User: The target is a bacterial BrnT family toxin.

Target sequence: MEFEWNPDKAILNLEKHGVSFQEAATVFNDPLSVTFPDPDHSIGESRYVIIGLSSFGQILVIAHTDREGKIRIISARKATRKERKFYEEGS

Starting antibody Fv: VH: EVQLVESGGGLVKPGGSLRLSCAASGFTISSHVMHWVRQTPEKRLEWVATINVRDGRTYFPDSVKGRFTISRDNAKNSLYLQMNSLRAEDTAVYYCARDSKDYDSGRTYVIDVWGQGTTVTVSS VL: DIVMTQTPLSLSVTPGQPASISCKSSQRVELSSGINILNWYLQKPGQSPQLLIYYVSLRDSGVPDRFSGSGSGTDFTLKISRVEAEDVGVYYCMQQLEIPYTFGGGTKVEIK

This is the structural model for those sequences.
């Protein structure tokens, strides 16, 4: 898997959410991760939300797109309690 | 082609027990979250059991919790529902149901395959 | 528990006319902004239920584009733009956001 992102957004995301895009990328190796298409935000490009476990043991919620065979990470944050429960119960 | 075939339904007296089986073909049952869903004579659908992939945890509504158990046998590619202390209100058609969640699909929290159903009648 | 209420209980439709089915939940079925775990199933006479629409508005493979879903939060709608004979059956909405997973009571669609 190949990843890309805007470096300025990665810095802002780390400051805002405490999550690096390097850690976010590890969620894509979680075989139990769940991906939702986001048609409301998919104008001009297909946008998705993935929920999964990072290599550091955190459940993350990541917005991303598919861009020319690469995964473009847009934002990443820790899952809320509701999202964590949903992930754990349905996977 | 993906198929789910239930068996083991029948007539049973209140307080009795029955074990339903569901044979899966065309996919590996251990790769999917699996459910049992029943349809009452009034045609209402009611979720009755789930077994997840992560750690094999099981979930039930209060109406059957403590009386029903869900399990799978990966070697036989089969799902089971053990029903104990059966009541008249457990009378229904029981469906084995596959959730779309697996390592490869990406689509989750959607029942995408239903079996043909097996009828359980609980009557004196 | 999330109660799913469908209306109407039944619909009698002239072939080629539209149909609209409402599903209302007692609580929001939204996991996060824009993600609602709300699915629609059709049970044709003598058959098991089959998936039509998932995540409110996405058609399952092979479902004709005359079927469309919409809504958010607690109010959801399934529309059939032109009802055909093969669309006869009982339609169910279902939430899978939280246990216990729950279905609407069903809407029977008939041809008149």
């Amino acid at each position: 898997m190949e990843f890309e992102w805007n470096p300025d957004k990665a810095i802002l995301n780390l400051e805002k959410h405490g999550v690096s895009f390097q850690e976010a990328a590890t969620v894509f190796n979680d075989p139990l991760s769940v991906t939702f298409p986001d048609p409301d935000h998919s104008i001009g490009e297909s946008r998705y939300v993935i929920i999964g476990l990072s290599s550091f043991g955190q459940i993350l919620v990541i917005a991303h797109t598919d861009r020319e065979g690469k995964i473009r990470i847009i934002s990443a944050r820790k899952a809320t309690r509701k999202e964590r429960k949903f992930y754990e119960e349905g996977s | 082609e993906v198929q789910l075939v239930e068996s083991g339904g029948g007539l049973v007296k209140p307080g009795g027990s029955l074990r339903l089986s569901c044979a899966a073909s065309g996919f590996t049952i251990s790769s999917h979250v699996m459910h049992w869903v029943r349809q009452t004579p009034e045609k209402r659908l009611e979720w009755v059991a789930t077994i997840n992939v992560r750690d094999g945890r099981t979930y039930f509504p209060d109406s059957v919790k403590g009386r029903f158990t869900i399990s799978r046998d990966n070697a036989k590619n089969s799902l089971y529902l053990q029903m104990n202390s059966l009541r008249a209100e457990d009378t229904a058609v029981y469906y084995c149901a596959r959730d779309s969640k697996d390592y490869d699909s990406g689509r989750t929290y959607v029942i995408d395959v239903w079996g043909q159903g097996t009828t359980v009648t609980v009557s004196s | 528990d999330i109660v799913m209420t469908q209306t109407p209980l039944s619909l009698s439709v002239t072939p080629g006319q539209p149909a609209s089915i409402s599903c209302k939940s007692s609580q929001r079925v939204e996991l996060s902004s824009g993600i609602n775990i709300l699915n629609w199933y059709l049970q044709k006479p003598g058959q098991s239920p089959q998936l039509l629409i998932y995540y409110v508005s996405l058609r399952d493979s092979g479902v004709p584009d005359r079927f469309s879903g919409s809504g958010s939060g607690t109010d959801f709608t399934l529309k059939i733009s032109r009802v055909e004979a093969e669309d006869v059956g009982v339609y169910y909405c279902m939430q899978q956001l939280e246990i216990p997973y729950t279905f609407g009571g069903g809407t029977k669609v008939e041809i008149k």

Expert: Every change in binding described here, like every structure, is predicted rather than measured.

User: Numbering runs sequentially along each chain, and only binder residues are marked VH or VL. VH Tyr109 rests against the target's Val34, Phe86 and Gly90 and hydrogen-bonds to the Phe86 backbone. Could alanine in place of VH Tyr109 give the binder a tighter hold?

Expert: Yes, a tighter hold is predicted, and this variant becomes the reference, the best design so far, on which further mutations are made. Alanine keeps only the Phe86 contact. VH Thr108 now reaches Phe86 too, while VL Leu97 eases off it and VL Ile35 leaves Val49. The smaller side chain may let the loop settle more comfortably.

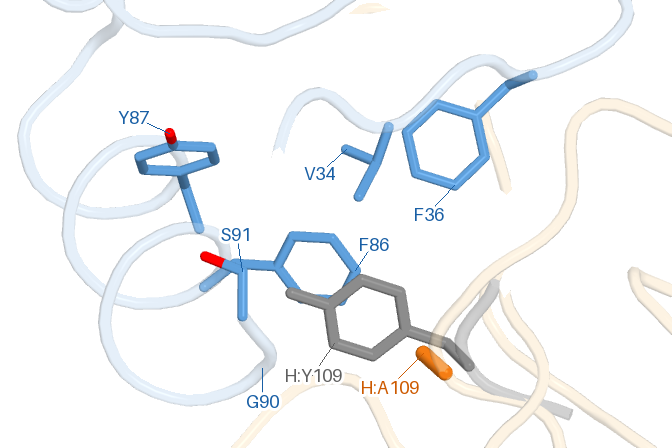
Alanine (orange) in place of VH Tyr109 (gray), with target residues including Val34, Phe86 and Gly90 in blue. These views use one predicted model apiece and draw its polar contacts as dashes; the text goes by what most predictions agree on, which may be fewer bonds.

User: VH Gly106 only grazes Thr35. In which direction does methionine in place of VH Gly106 push binding?

Expert: Nowhere; predicted binding stays put, and so does the reference. Methionine lies against Thr35, but covering this small polar residue apparently adds little.

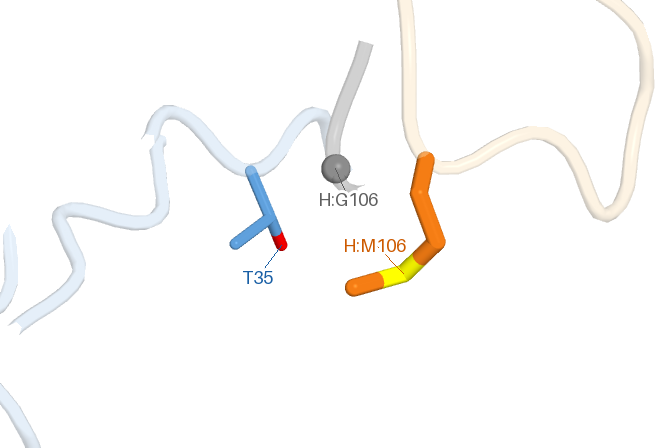
Methionine in place of VH Gly106, beside target Thr35.

User: VH Tyr59 leans on Glu89. Say whether asparagine in place of VH Tyr59 raises binding.

Expert: It doesn't; computed binding is flat, so tyrosine stays. The shorter asparagine hardly reaches Glu89, and VH Asn52 loses its hydrogen bond to the Glu88 backbone. Neither contact seems essential.

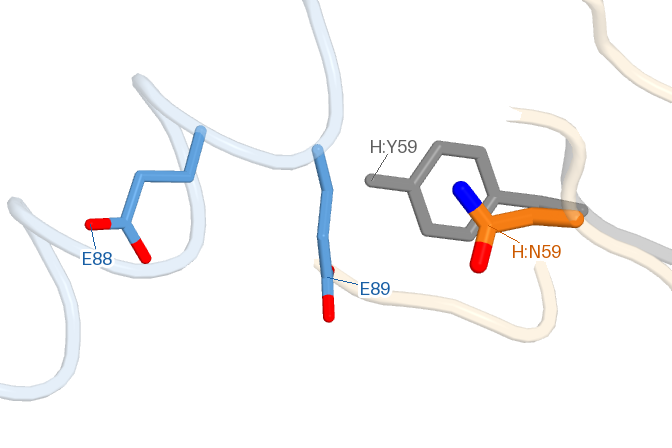
Asparagine in place of VH Tyr59, with target Glu88 and Glu89.

User: VH Lys101, in CDR-H3, touches Leu32 and hydrogen-bonds to the Ser33 backbone. Does leucine in place of VH Lys101 make this a weaker binder?

Expert: Yes, far weaker in the prediction, and the reference stands. The variant cannot be placed reliably on the target, so its contacts are unknown. Leucine lacks the amino group that bonded to the target's backbone, which may be part of the cost.

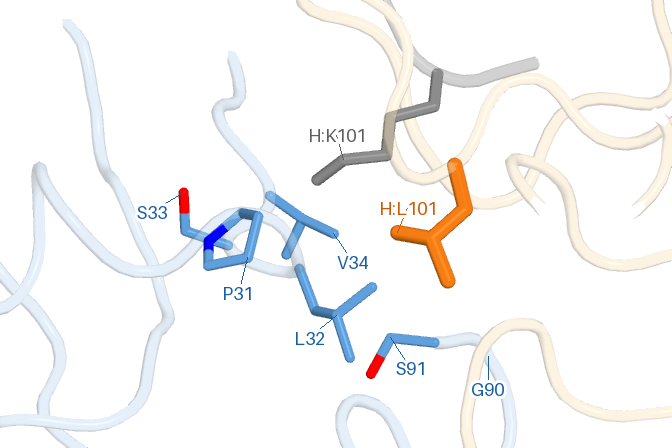
Leucine in place of VH Lys101, overlaid on the reference pose near target Pro31, Leu32 and Ser33.

User: This step pairs proline in place of VH Lys101 with arginine in place of VL Glu30. The lysine meets Leu32 and Ser33, and the glutamate brushes Lys82. Is the variant better, worse or a tie?

Expert: Worse, by a large predicted margin, and neither mutation is kept. Again no trustworthy pose emerges. Losing the lysine is a plausible cause, given the leucine result, but the two mutations are not separated here.

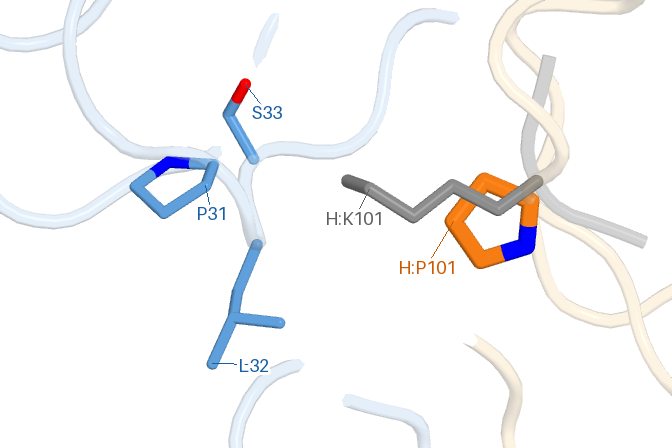
Proline in place of VH Lys101, overlaid on the reference pose near target Pro31, Leu32 and Ser33.

User: VH Tyr103 has no stable target contact in the reference, and VL Ser33 touches Val49. Could arginine in place of VH Tyr103, with alanine in place of VL Ser33, tighten the hold?

Expert: Yes, the modelled hold is much tighter, making this the new reference. Neither new residue touches the target consistently. However, VL Leu31 gains Ile51 and VL Ile35 regains Val49, while VH Arg54 loses a hydrogen bond to Ser91. CDR-L1 may sit better on this hydrophobic patch, though neither mutation can be credited alone.

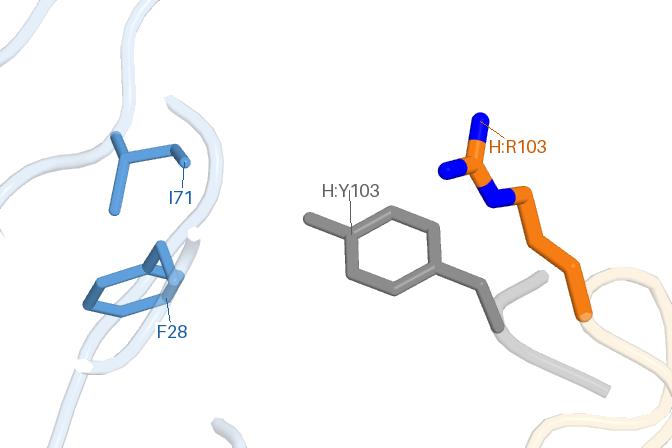
Arginine in place of VH Tyr103, with target Phe28 and Ile71.

User: VH Tyr59 still lies against Glu89. Which way does arginine in place of VH Tyr59 push binding?

Expert: Downward in the prediction, so tyrosine remains. Arginine forms a salt bridge with Glu89, and VH Asn52 loses its bond to Glu88. Asparagine lost that bond without penalty, so the cause probably lies elsewhere. Perhaps the charge pair does not repay the cost of shedding water.

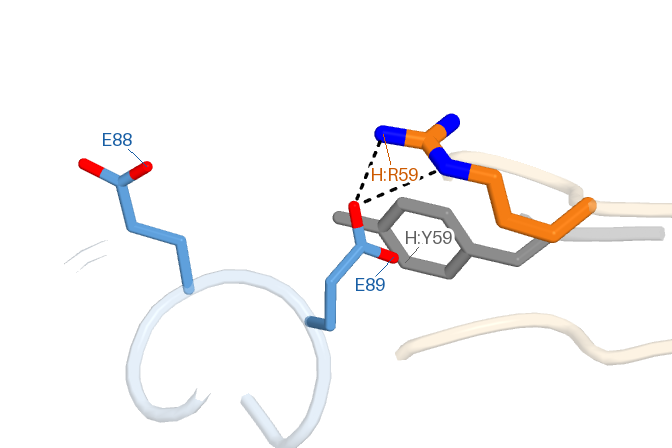
Arginine in place of VH Tyr59, with target Glu88 and Glu89.

User: VL Leu31 nestles among Phe36, Ile51, Glu83 and Phe86, while VL Gln96 skims Phe86. Say whether valine in place of VL Leu31, plus tyrosine in place of VL Gln96, raises binding.

Expert: It doesn't; predicted binding is level, and the reference holds. Valine loses only Ile51, and tyrosine still just skims Phe86. VH Thr108 trades Phe86 for a hydrogen bond to the Thr35 backbone, and VH Lys101 loses one to the Pro31 backbone. A smaller aliphatic residue seems tolerable, at least in this pairing.

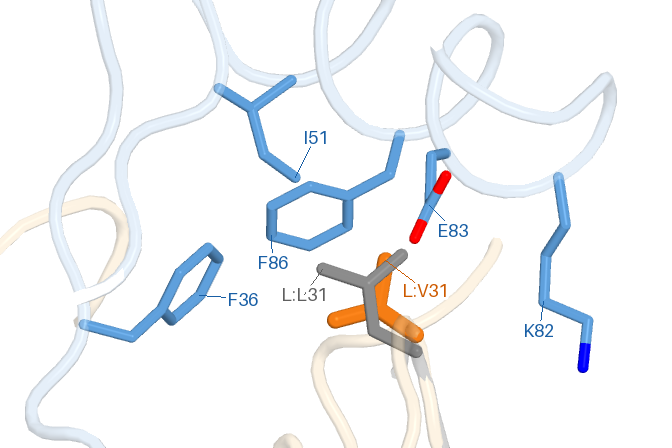
Valine in place of VL Leu31, among target Phe36, Ile51, Glu83 and Phe86.

User: VL Ser32 hydrogen-bonds to Glu83. Does methionine in place of VL Ser32 weaken the binder?

Expert: No, computed binding is unchanged, and serine is retained. Methionine contacts Val49, Val61 and Glu83, but the hydrogen bond goes and VL Leu31 loses Ile51. The gains and losses probably cancel.

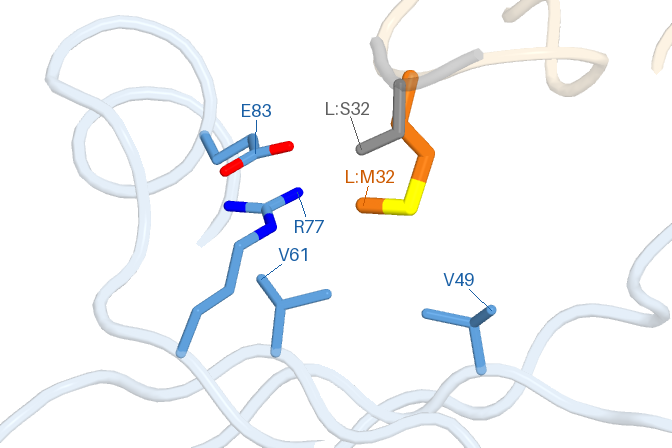
Methionine in place of VL Ser32, with target Val49, Val61 and Glu83.

User: VH Val53 sits against Leu32 and shares a backbone-to-backbone hydrogen bond with Ser91. Explain briefly how glycine in place of VH Val53 changes binding.

Expert: It erodes predicted binding and is dropped. Glycine gives up both interactions, hardly reaching Ser91. The bonds from VH Asn52 to Glu88 and VH Lys101 to Pro31 also disappear. Valine likely both covers Leu32 and steadies CDR-H2, where glycine would add flexibility.

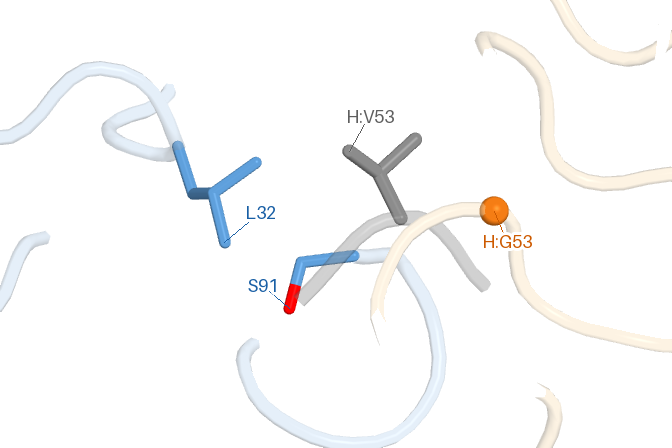
Glycine in place of VH Val53, with target Leu32 and Ser91.

User: Take phenylalanine in place of VL Leu31, which contacts Phe36, Ile51, Glu83 and Phe86. Tag the variant as better, worse or tie.

Expert: Worse, as modelled, so leucine stays. The ring reaches the same residues, but the VL Glu30 backbone loses its hydrogen bond to Lys82, and VH Lys101 loses its bond to Pro31. The extra bulk may nudge CDR-L1 out of position.

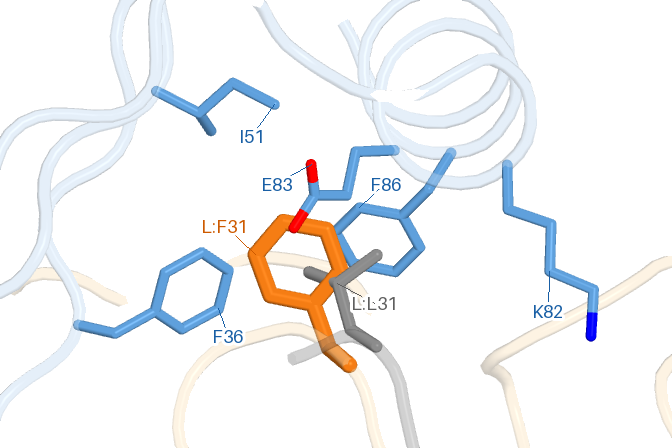
Phenylalanine in place of VL Leu31, among target Phe36, Ile51, Lys82 and Phe86.

User: VL Leu97, in CDR-L3, makes only glancing contact with Lys82 and Phe86. Could tryptophan in place of VL Leu97 give a tighter hold?

Expert: No, the expected hold stays similar, and the reference is unchanged. Tryptophan presses against Lys82, Glu83 and Phe86, and VL Glu98 gains a salt bridge with Lys82. Losses on the other chain may offset this: VH Val53 leaves Leu32, VH Thr108 leaves Phe86, and VH Lys101 no longer bonds to Pro31.

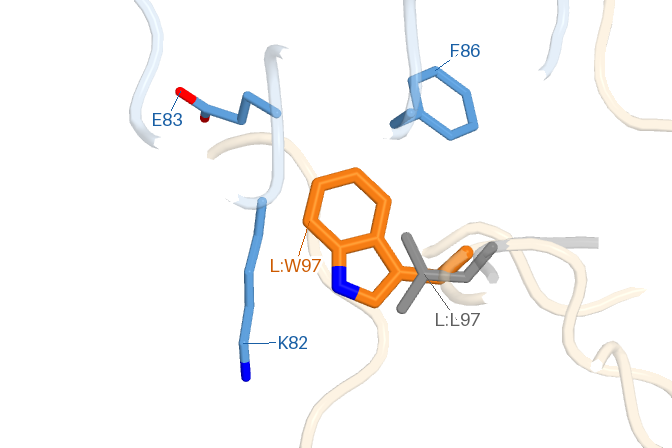
Tryptophan in place of VL Leu97, with target Lys82, Glu83 and Phe86.

User: VH Arg54 touches Leu32 and bonds backbone to backbone with Ser91, while VH Thr108 meets Val34, Phe36 and Phe86. In which direction do alanine in place of VH Arg54 and leucine in place of VH Thr108 push binding?

Expert: Downward, by prediction, and both are set aside. Alanine keeps the backbone bond but loses Leu32, as does VH Val53. Leucine exchanges Phe36 for Gly90, and VH Lys101 loses its Pro31 bond. Reduced cover of Leu32 and Phe36 could explain the decline, though either mutation might be responsible.

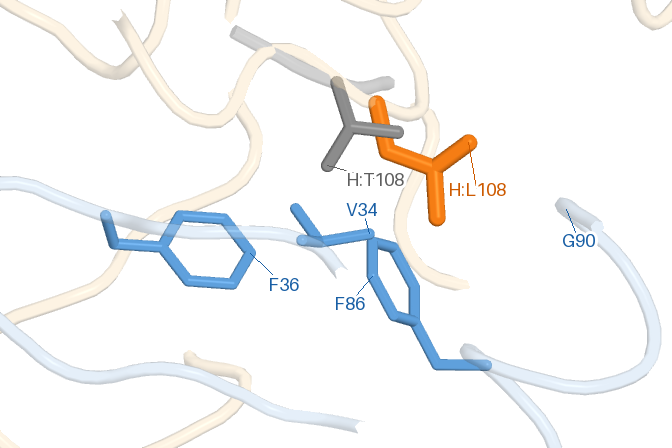
Leucine in place of VH Thr108, with target Val34, Phe36, Phe86 and Gly90.

User: This step puts tryptophan in place of VL Leu31, amid Phe36, Ile51, Glu83 and Phe86. Does that make a weaker binder?

Expert: Yes, a far weaker one is predicted, and the reference keeps leucine. Tryptophan adds Val49 to those contacts, and VL Ser32 bonds to Arg77 and leans on Glu83. Yet the VL Glu30 backbone bond to Lys82 breaks, as with phenylalanine. The penalty grows with ring size, which suggests crowding despite the added contacts.

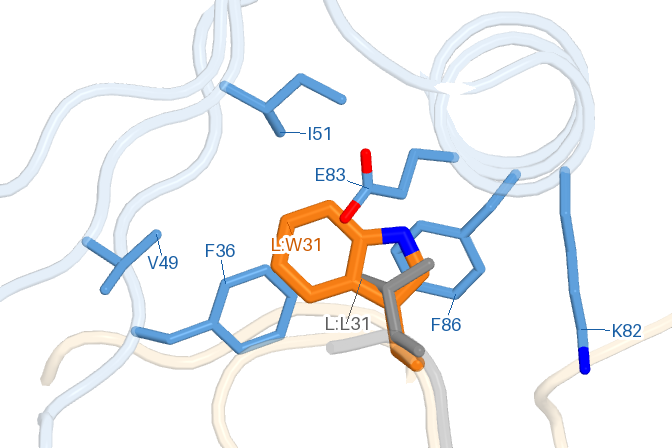
Tryptophan in place of VL Leu31, among target Phe36, Val49, Lys82 and Phe86.

User: VL Leu31 occupies that same patch, and VL Tyr55 also touches Phe36. How does arginine in place of VL Leu31, with glycine in place of VL Tyr55, change binding?

Expert: It sharply erodes computed binding, so neither is carried forward. The binder adopts a different pose, with arginine against Glu88 and glycine making no lasting contact. A charge probably suits this largely hydrophobic patch poorly, and glycine removes a ring from Phe36, but their separate effects are unknown.

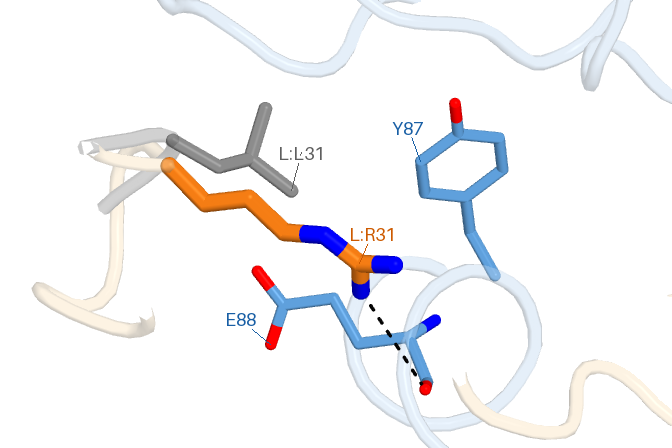
Arginine in place of VL Leu31, with the reference overlaid on the new pose near target Tyr87 and Glu88.

User: VH Asn52 hydrogen-bonds to the Glu88 backbone, and VL Ile35 contacts Phe36 and Val49. Is glycine in place of VH Asn52, with leucine in place of VL Ile35, better, worse or a tie?

Expert: Worse in the prediction, leaving the reference as it is. Glycine loses the bond and merely brushes Ser91, while leucine keeps only Phe36. VL Ile37 slips off Phe36, and VH Lys101 loses its Pro31 bond. A looser CDR-H2, a poorer fit in CDR-L1, or both may be the cause.

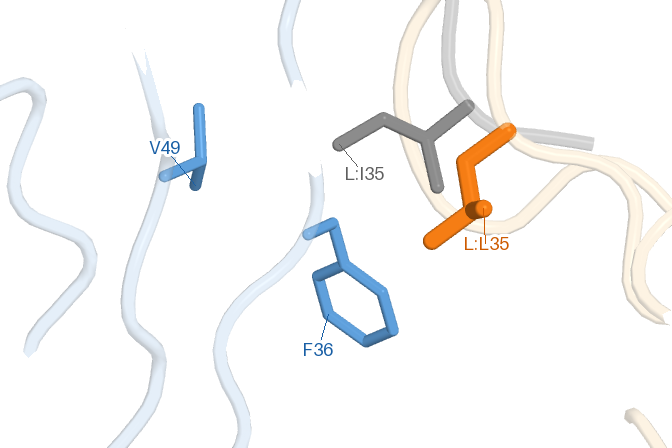
Leucine in place of VL Ile35, with target Phe36 and Val49.

User: VH Asp99, in CDR-H3, has no consistent target contact. Could asparagine in place of VH Asp99 tighten the hold?

Expert: Yes, the predicted hold is tighter, and this becomes the reference. Asparagine only grazes Gly90. VH Thr108 trades Phe86 for a bond to the Thr35 backbone, VL Leu31 trades Ile51 for Lys82, and VH Lys101 loses its Pro31 bond. These shifts do not clearly explain the gain. Removing a negative charge near the target's acidic C-terminal end may help.

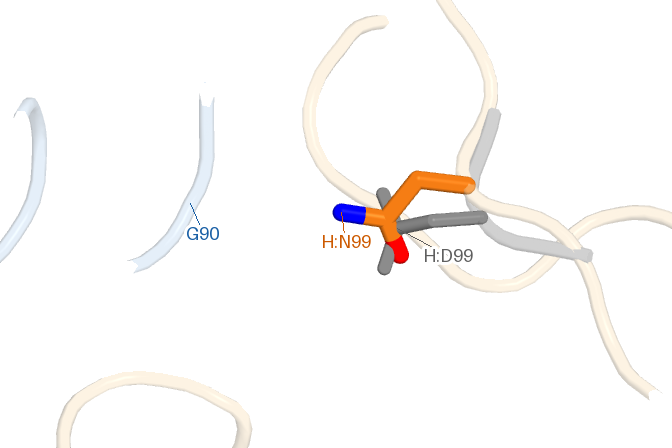
Asparagine in place of VH Asp99, near target Gly90.

User: Which design is best overall?

Expert: The current reference, which is predicted to bind far better than the start. It carries alanine in place of VH Tyr109, arginine in place of VH Tyr103, alanine in place of VL Ser33 and asparagine in place of VH Asp99. In its confidently modelled interface, VH Arg103 now lies against Pro31 and Thr35 and hydrogen-bonds to the Pro31 backbone.

Final sequence: VH: EVQLVESGGGLVKPGGSLRLSCAASGFTISSHVMHWVRQTPEKRLEWVATINVRDGRTYFPDSVKGRFTISRDNAKNSLYLQMNSLRAEDTAVYYCARNSKDRDSGRTAVIDVWGQGTTVTVSS VL: DIVMTQTPLSLSVTPGQPASISCKSSQRVELSAGINILNWYLQKPGQSPQLLIYYVSLRDSGVPDRFSGSGSGTDFTLKISRVEAEDVGVYYCMQQLEIPYTFGGGTKVEIK

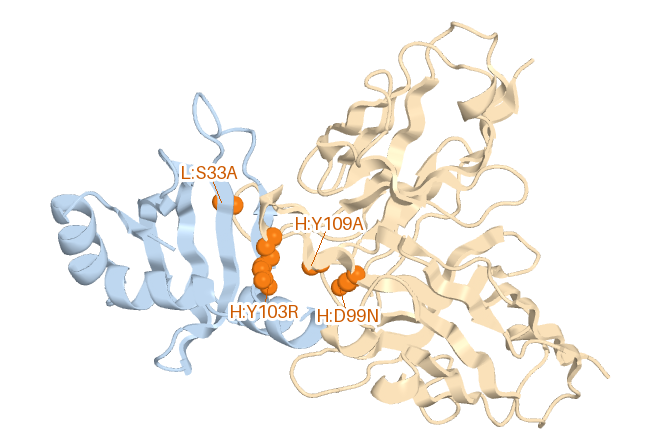
The whole final complex, with the target pale blue, the binder pale orange and side chains that differ from the start as orange spheres.

User: What does this target want from a binder?

Expert: The predictions favor well-fitted hydrophobic cover around Phe36, Val49 and Phe86. Aliphatic side chains at VL Leu31, VL Ile35 and VL Ile37 supply it, along with the ring of VL Tyr55 and the small VH Ala109. Near Leu32 and the target's C-terminus, they favor VH Val53 over glycine, with CDR-H2 bonding to the Ser91 backbone, and neutral VH Asn99 over aspartate. VH Arg103 and VL Ala33 are favored as a pair. So is keeping VH Lys101, although it has no steady contact in the final model.

They disfavor aromatic bulk at VL position 31, probably charge there too, and arginine at VH position 59. Larger side chains that add contacts at VH position 106 or VL positions 32 and 97 bring no predicted gain, so fit appears to matter more than extra contact.